The target was a Roadblock/LC7 domain-containing protein.

Target sequence: MPKPIDLDALIEDIDVECGFIFDSDGVLEESMYLDLSENFAAMSSMITTMCREIAEDFELGEIDNIILNAQSGLFVVKKVEEDRYLGVVTYDSSKLALIHRRLQSLFQETEA

Starting nanobody, numbered sequentially rather than by an antibody scheme: EVQLVESGGGVVQPGGSLRLSCAASGFKLRRYILYWYRQAAGIERELIASINYIGTTDYVDSVKGRFTISRDNSENTMYLQMNSLRAEDTGLYYCTAVSQRYYGSTPEYLGEYWGQGTLVTVSS

Predicted structure:
Amino acid sequence: MPKPIDLDALIEDIDVECGFIFDSDGVLEESMYLDLSENFAAMSSMITTMCREIAEDFELGEIDNIILNAQSGLFVVKKVEEDRYLGVVTYDSSKLALIHRRLQSLFQETEA
Amino acid sequence: EVQLVESGGGVVQPGGSLRLSCAASGFKLRRYILYWYRQAAGIERELIASINYIGTTDYVDSVKGRFTISRDNSENTMYLQMNSLRAEDTGLYYCTAVSQRYYGSTPEYLGEYWGQGTLVTVSS
């Protein structure tokens, strides 16, 4: 059984604009403060799959997170369980290190 | 205290323009889908414009092309620009903020706030 994620509390804690949870097939589990969430889940799962294949080809191990660092913001995908991913968006590019550390702390080793 | 307050209503001649404001206090508008409704005397309240989290707008046919909804999250305020006003636009105009989340394709209602309304009268 997947663990419940309190998406509202997480969004407030890391102070991002929106968030969504999806699986490797692009099925949306939950989203907050975001419209067209199913589209974003589908696109994010394709990106995740491509990145996973690259990681396999280069023998990098399992994907932990994917970071899109753009001129005006960040899109971060964090693997939270074997078939469960969290996507978040912020318009503050300076938050990269903070978001990464906080997500690692919350989902350390996605453990068990 | 949590509230939405409309302003900018008044009396205007047909063909004129008005700009309505909807200011929020006690909560952040950025977390809400925003709507304008109007109510003419003796008629049920009518949804006329909406703007979602990412800024996509929608309008009822009777105002499309004449009214523009917008939001300024940094000023915690939403607007309705009304151009080419007609007598049938007369009524009480309300703003609404609605919060929801999605489970799959299914929205879940989290709550809403309503303003008290601002009166628009279009008469010659």

All structures and binding outcomes here were predicted by computer, not measured in experiments.

The first mutant changed the binder's Arg30 to Lys and Tyr53 to Pro. Arg30, in CDR1, had formed salt bridges with target Asp15 and Glu17, while Tyr53, in CDR2, lay against the target's Tyr33, Leu34 and Asp35 loop and made a backbone hydrogen bond to Asp35. The pair was computed to be unfavorable, and no reliable binding pose emerged. Proline lacks both an aromatic ring and a backbone NH, and lysine is shorter than arginine, so either could have been responsible.

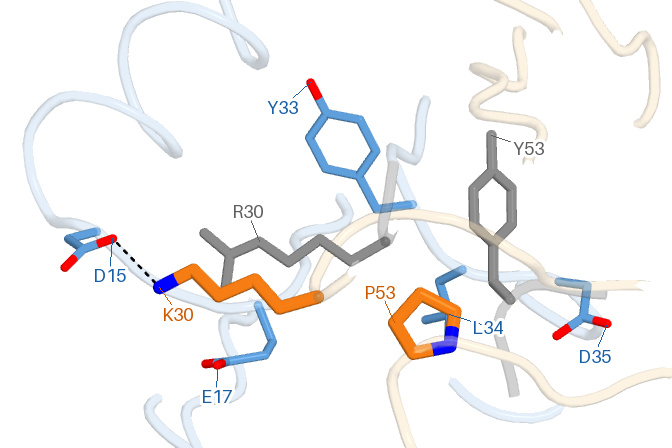
Arg30 to Lys and Tyr53 to Pro, with old side chains in gray, new ones in orange, and target Asp15, Glu17, Tyr33, Leu34 and Asp35 in blue. Only one of the repeated predictions is pictured each time, with dashes for its possible hydrogen bonds; the text counts only contacts that most of the models share.

Again from the starting sequence, Arg30 to Lys was combined with Arg101 to Lys. In CDR3, Arg101 had paired with target Glu30 and rested on Met32. This mutant was expected to reduce affinity. Its placement was uncertain even though both charges were preserved, suggesting that charge alone was not enough at one or both sites.

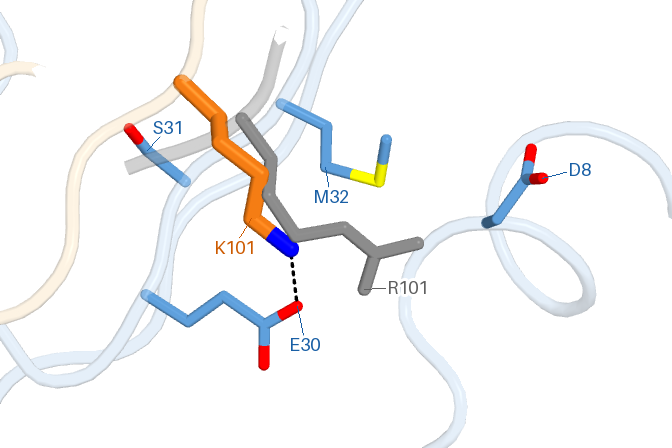
Arg101 to Lys in the double mutant, near target Asp8, Glu30, Ser31 and Met32.

Arg101 to Lys was then tried alone, at the same site beside target Glu30 and Met32. Predicted affinity was essentially unchanged, and the parent sequence was kept. Lysine maintained the Glu30 salt bridge and the Met32 packing. That pointed to Arg30 to Lys as the likely problem in the preceding pair, perhaps because arginine's broad guanidinium group spans neighboring carboxylates better.

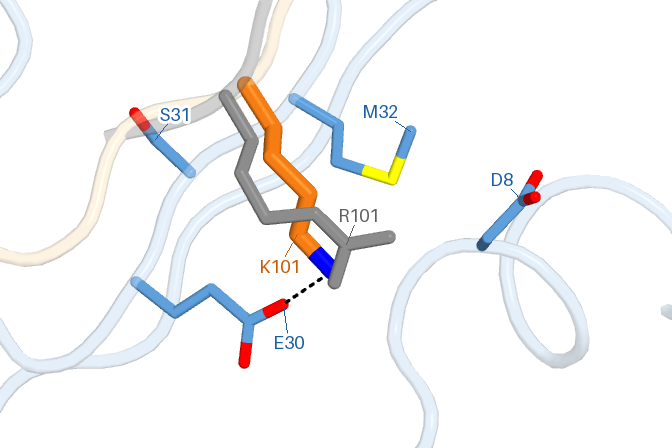
Arg101 to Lys alone, near target Asp8, Glu30, Ser31 and Met32.

Tyr53 to Arg replaced the ring lying on target Tyr33, Leu34 and Asp35, while Ser105 to Arg altered a CDR3 residue with a backbone hydrogen bond to target Glu38. Together they were computed to be unfavorable. With no dependable pose, lost aromatic packing could not be distinguished from crowding at position 105.

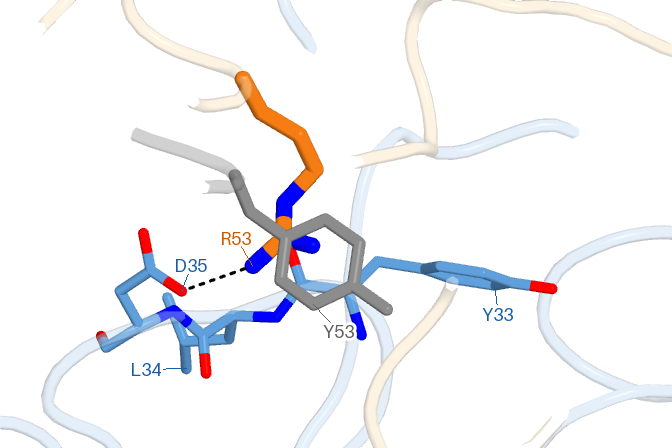
Tyr53 to Arg beside target Tyr33, Leu34 and Asp35.

Next came Ile33 to Gln in CDR1 and Gly104 to Arg in CDR3. Ile33 had only grazed target Asp35, whereas Gly104 shared a main-chain hydrogen bond with target Glu29. Reduced affinity was expected, and the complex could not be modelled with confidence. A long side chain may have disturbed the backbone pairing, although the glutamine could also have unsettled the binder.

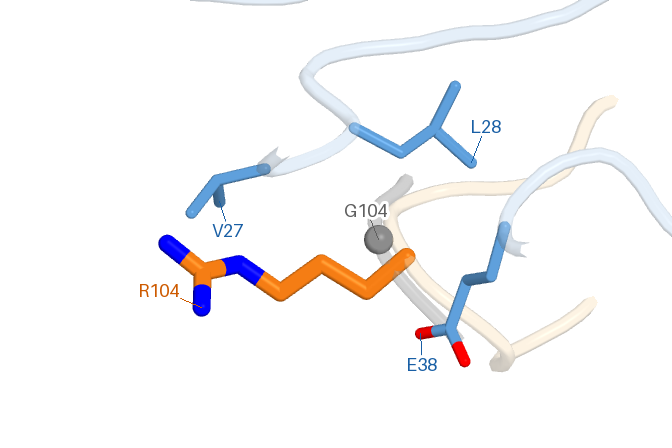
Gly104 to Arg near target Val27, Leu28 and Glu38.

Tyr102 to His changed a CDR3 residue whose backbone was hydrogen bonded to that of target Ser31. This was computed to be unfavorable and left the pose uncertain. Histidine can make the same backbone bond, so that contact did not explain the result. Possibly the larger tyrosine ring helped hold the loop in shape.

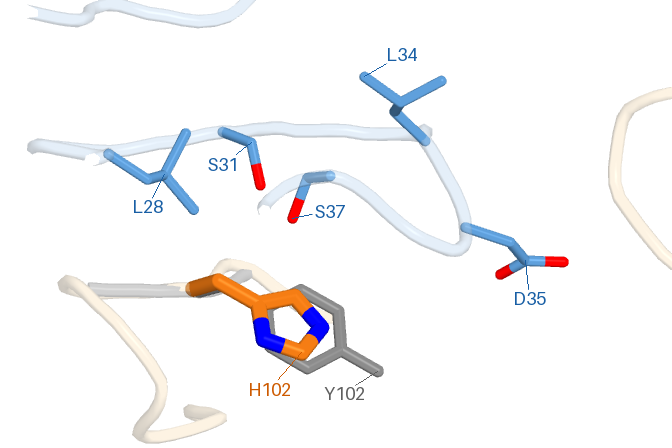
Tyr102 to His among target Leu28, Ser31, Leu34, Asp35 and Ser37.

Tyr53 to Ile and Arg101 to Phe altered the ring on the target's Tyr33 loop and the charge paired with target Glu30. The mutant was expected to reduce affinity sharply. No clear binding mode remained, plausibly because flat packing and a salt bridge were given up together.

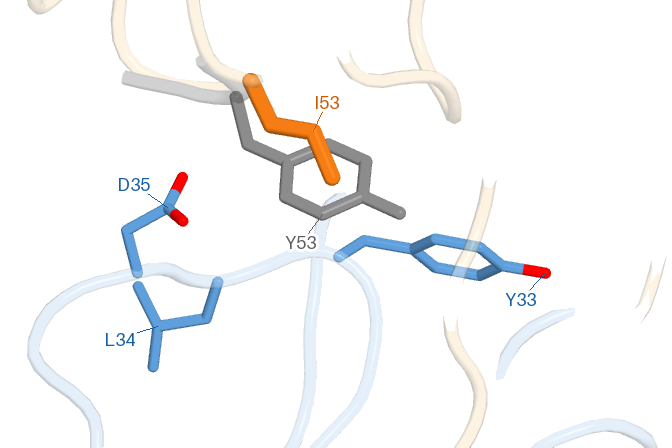
Tyr53 to Ile, overlaid on the parent's pose beside target Tyr33, Leu34 and Asp35.

Arg101 to His and Gly104 to Asn both fell where CDR3 met a target strand, at Glu30 and Glu29 respectively. The computed effect was unfavorable, with the binder's position unresolved. Mostly neutral histidine would be a weaker partner for glutamate, and the loop may also have needed glycine's flexibility.

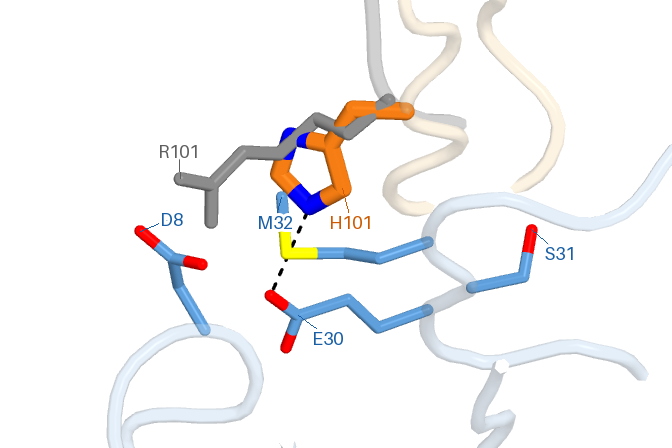
Arg101 to His near target Asp8, Glu30, Ser31 and Met32.

In CDR1, Arg31 to Trp replaced a side chain that formed a salt bridge with target Glu12 and leaned on Tyr33. The swap was expected to reduce affinity, and it yielded no trustworthy pose. Tryptophan offers packing surface but no positive charge, which this acidic patch probably needed.

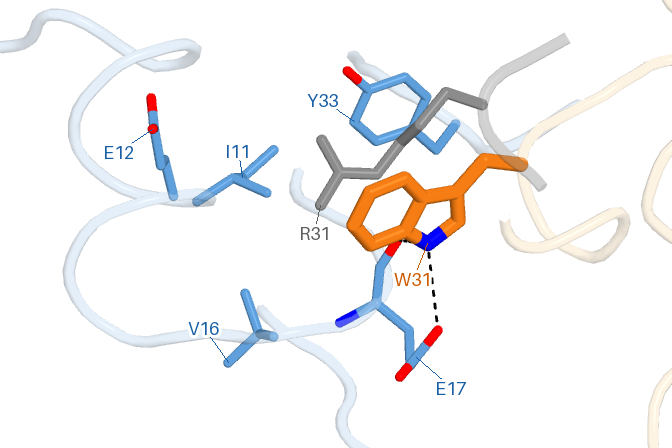
Arg31 to Trp near target Ile11, Glu12, Val16, Glu17 and Tyr33.

Ile54 to Phe in CDR2 was paired with Ser99 to Arg in CDR3. Ile54 had touched target Leu36, and Ser99 had no consistent partner. The combination was computed to be favorable and became the parent sequence. Phe54 packed against target Leu34, Asp35 and Phe40 and made a backbone hydrogen bond to Asp35. Arg99 formed a salt bridge with target Asp8 and a hydrogen bond with Tyr33, while binder Arg31 gained a salt bridge to target Asp15. Both the broader packing and the added charge pairing plausibly helped, but neither change was tested alone.

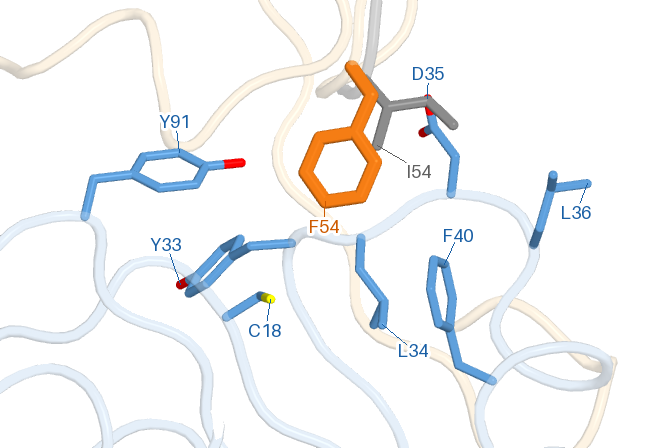
Ile54 to Phe among target Cys18, Tyr33, Leu34, Asp35, Leu36, Phe40 and Tyr91.

On this new parent, Arg30 to Ile and Arg31 to Gly replaced the CDR1 residues paired with target Glu12, Asp15 and Glu17. They were computed to be strongly unfavorable, and the binder could not be placed reliably. Neither replacement can form a salt bridge, which probably left that acidic cluster poorly matched.

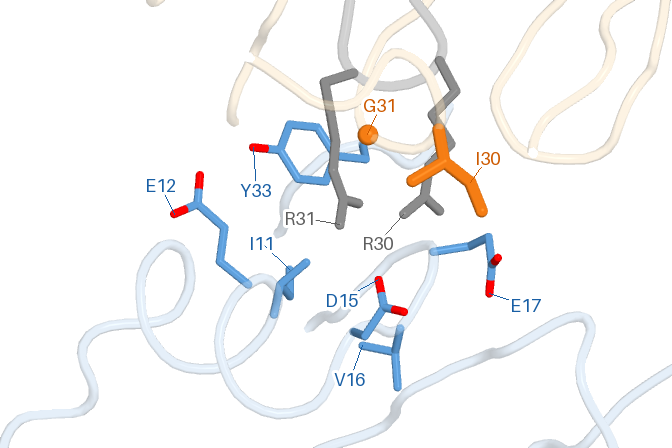
Arg30 to Ile and Arg31 to Gly near target Ile11, Glu12, Asp15, Val16, Glu17 and Tyr33.

Gln100 to Tyr changed a CDR3 residue that only brushed target Met32 and Tyr33. It was expected to enhance affinity and was carried forward. Tyrosine made equally little contact, so direct packing did not explain the gain. Neighboring Arg101 acquired a salt bridge to target Asp6 and packing against Glu30, while binder Arg31 lost a hydrogen bond to the target's Glu17 backbone. The ring may have acted indirectly by positioning CDR3.

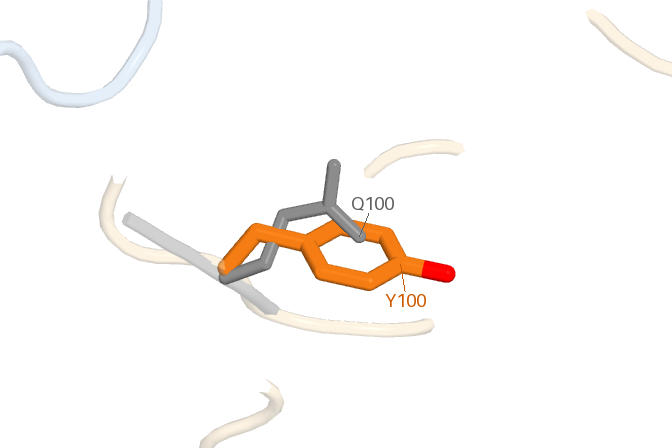
Gln100 to Tyr, with no target residue near enough to be drawn.

Tyr53 to Leu came with the reversion Arg99 to Ser. Both old residues had rested on target Tyr33, and Arg99 had also paired with target Asp8. A large reduction in affinity was predicted, without a credible pose. Serine could not keep that salt bridge, and leucine probably covered the target loop less well than a flat ring.

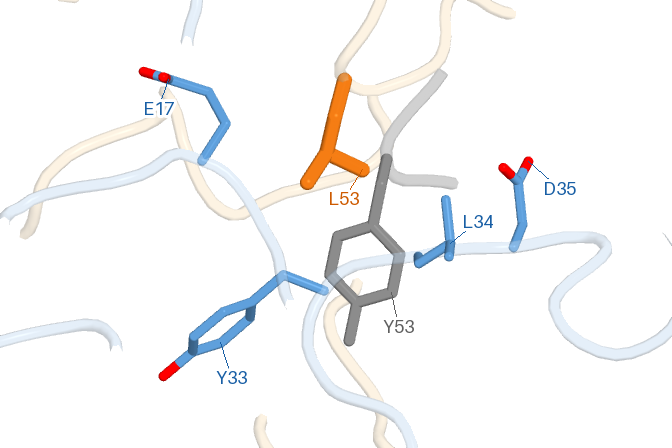
Tyr53 to Leu beside target Glu17, Tyr33, Leu34 and Asp35.

Phe54 to Met replaced the ring against target Leu34, Asp35 and Phe40, and Arg101 to Ser replaced the partner of target Asp6 and Glu30. This mutant was computed to be unfavorable. Met54 still reached Asp35 and Phe40 but not Leu34, while Ser101 touched target Met32 and offered Glu30 only a hydrogen bond. Thinner packing, lost salt bridges or both were the likely cause.

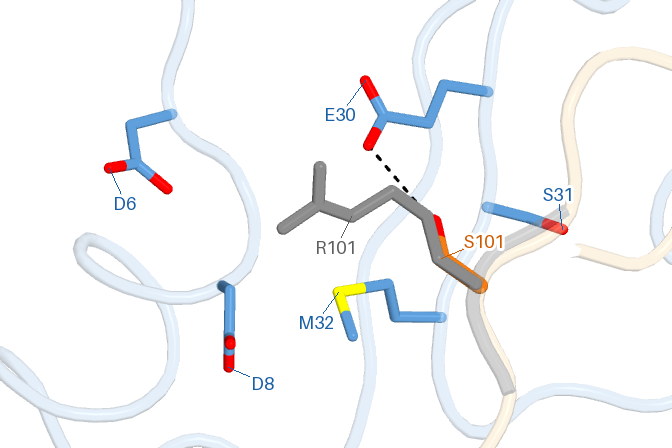
Arg101 to Ser near target Asp6, Asp8, Glu30, Ser31 and Met32.

Tyr53 to His and Arg101 to Phe revisited the contacts with the target's Tyr33 loop and its Asp6 and Glu30. The pair was expected to reduce affinity greatly, and the modelled complex was unreliable. Histidine is smaller than tyrosine and phenylalanine has no polar group for the carboxylates, so both may have contributed.

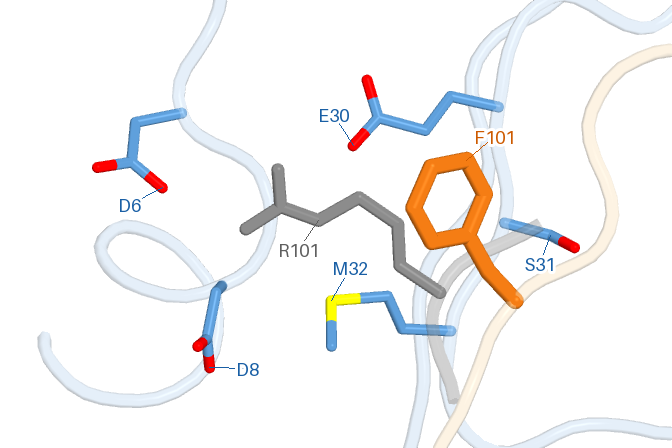
Arg101 to Phe, overlaid on the parent's pose near target Asp6, Asp8, Glu30, Ser31 and Met32.

Phe54 to His was combined with Gly104 to Tyr. Phe54 had lain against target Leu34, Asp35 and Phe40, and Gly104 had bonded to the target's Glu29 backbone. The result was computed to be strongly unfavorable. His54 added a hydrogen bond to Asp35 but lost Phe40, and binder Arg101 lost target Asp6. Tyr104 kept the backbone bond and leaned on Glu29, while binder Ser105 gained contact with target Glu38. The new contacts apparently could not offset the losses, or possible strain from replacing glycine.

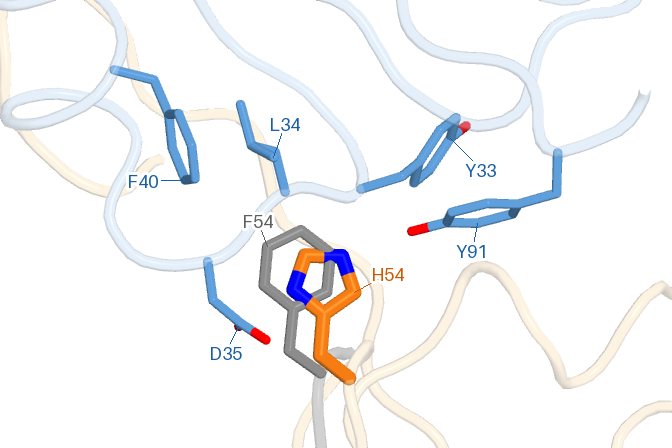
Phe54 to His among target Tyr33, Leu34, Asp35, Phe40 and Tyr91.

In CDR2, Asn52 to Ser accompanied Thr56 to Phe. Asn52 had packed against and hydrogen bonded to target Asp35, whereas Thr56 had no lasting contact. Enhanced affinity was expected, and both changes joined the parent sequence. Ser52 kept the hydrogen bond, Phe56 settled on target Asp35 and Leu36, and binder Arg30 gained a hydrogen bond to the target's Tyr33 backbone. The added hydrophobic packing was a plausible reason, though serine's share could not be separated.

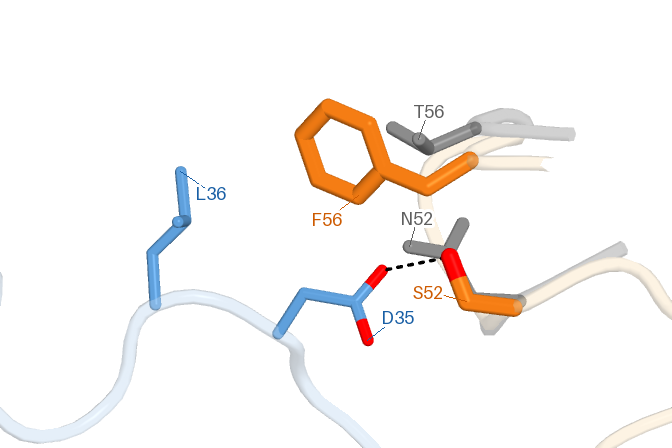
Asn52 to Ser and Thr56 to Phe beside target Asp35 and Leu36.

Lys28 to Asn in CDR1 was tried with Arg101 to Tyr. Lys28 had formed a salt bridge with target Asp15, and Arg101 with target Asp6, Asp8 and Glu30. The mutant was computed to be roughly neutral and was not adopted. Asn28 had no regular partner, and binder Arg30 lost its bonds to the target backbone. Tyr101, however, hydrogen bonded to target Glu30 and the backbone of Ile5 and Leu7, and packed against Leu7, Asp8, Glu30 and Met32. These contacts may have compensated, helped by a hydroxyl that phenylalanine lacks.

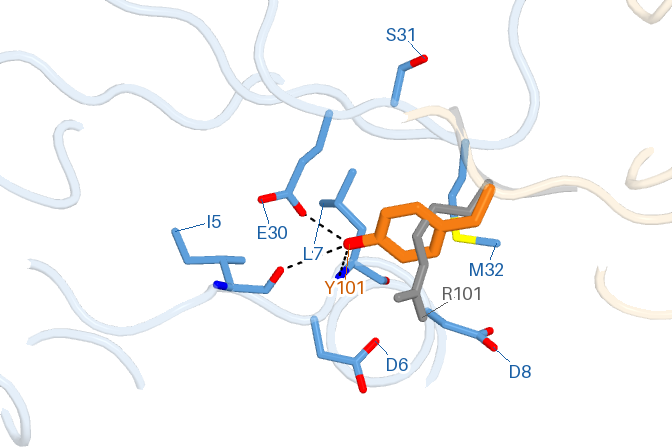
Arg101 to Tyr among target Ile5, Asp6, Leu7, Asp8, Glu30, Ser31 and Met32.

The best design carried Asn52 to Ser, Ile54 to Phe, Thr56 to Phe, Ser99 to Arg and Gln100 to Tyr. It was computed to be far more favorable than the start, with a confidently modelled interface.

Final sequence: EVQLVESGGGVVQPGGSLRLSCAASGFKLRRYILYWYRQAAGIERELIASISYFGFTDYVDSVKGRFTISRDNSENTMYLQMNSLRAEDTGLYYCTAVRYRYYGSTPEYLGEYWGQGTLVTVSS

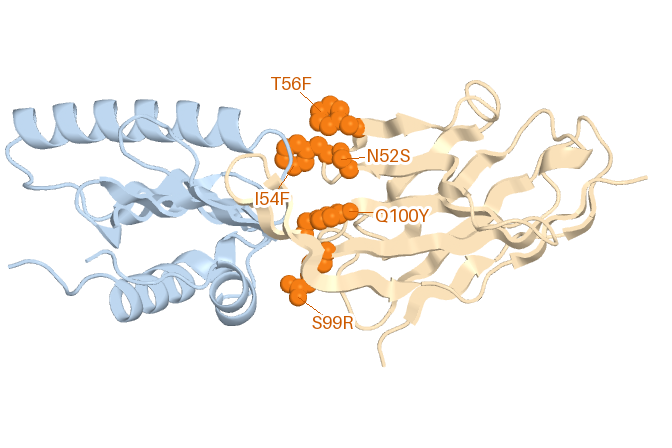
The final complex, with the target in pale blue, the binder in pale orange and the changed side chains as orange spheres.

Overall, the predictions favor positive charge against this target's acidic surfaces: arginines at binder positions 30 and 31 for target Glu12, Asp15 and Glu17, and at 99 and 101 for target Asp6, Asp8 and Glu30. Position 101 also tolerated lysine, and tyrosine in one double mutant. Around target residues 33 to 36 and Phe40, they favor an aromatic CDR2 with Tyr53, Phe54 and Phe56, plus a hydrogen bond from position 52. In CDR3, they favor Tyr100 and keeping Tyr102 and Gly104, whose backbones paired with the target strand. They argue against replacing the CDR1 arginines, even with lysine at 30, and against histidine at 102. Replacing Tyr53 or Gly104, putting Met or His at 54, and putting Phe, His or Ser at 101 also look best avoided, although that evidence came only from double mutants.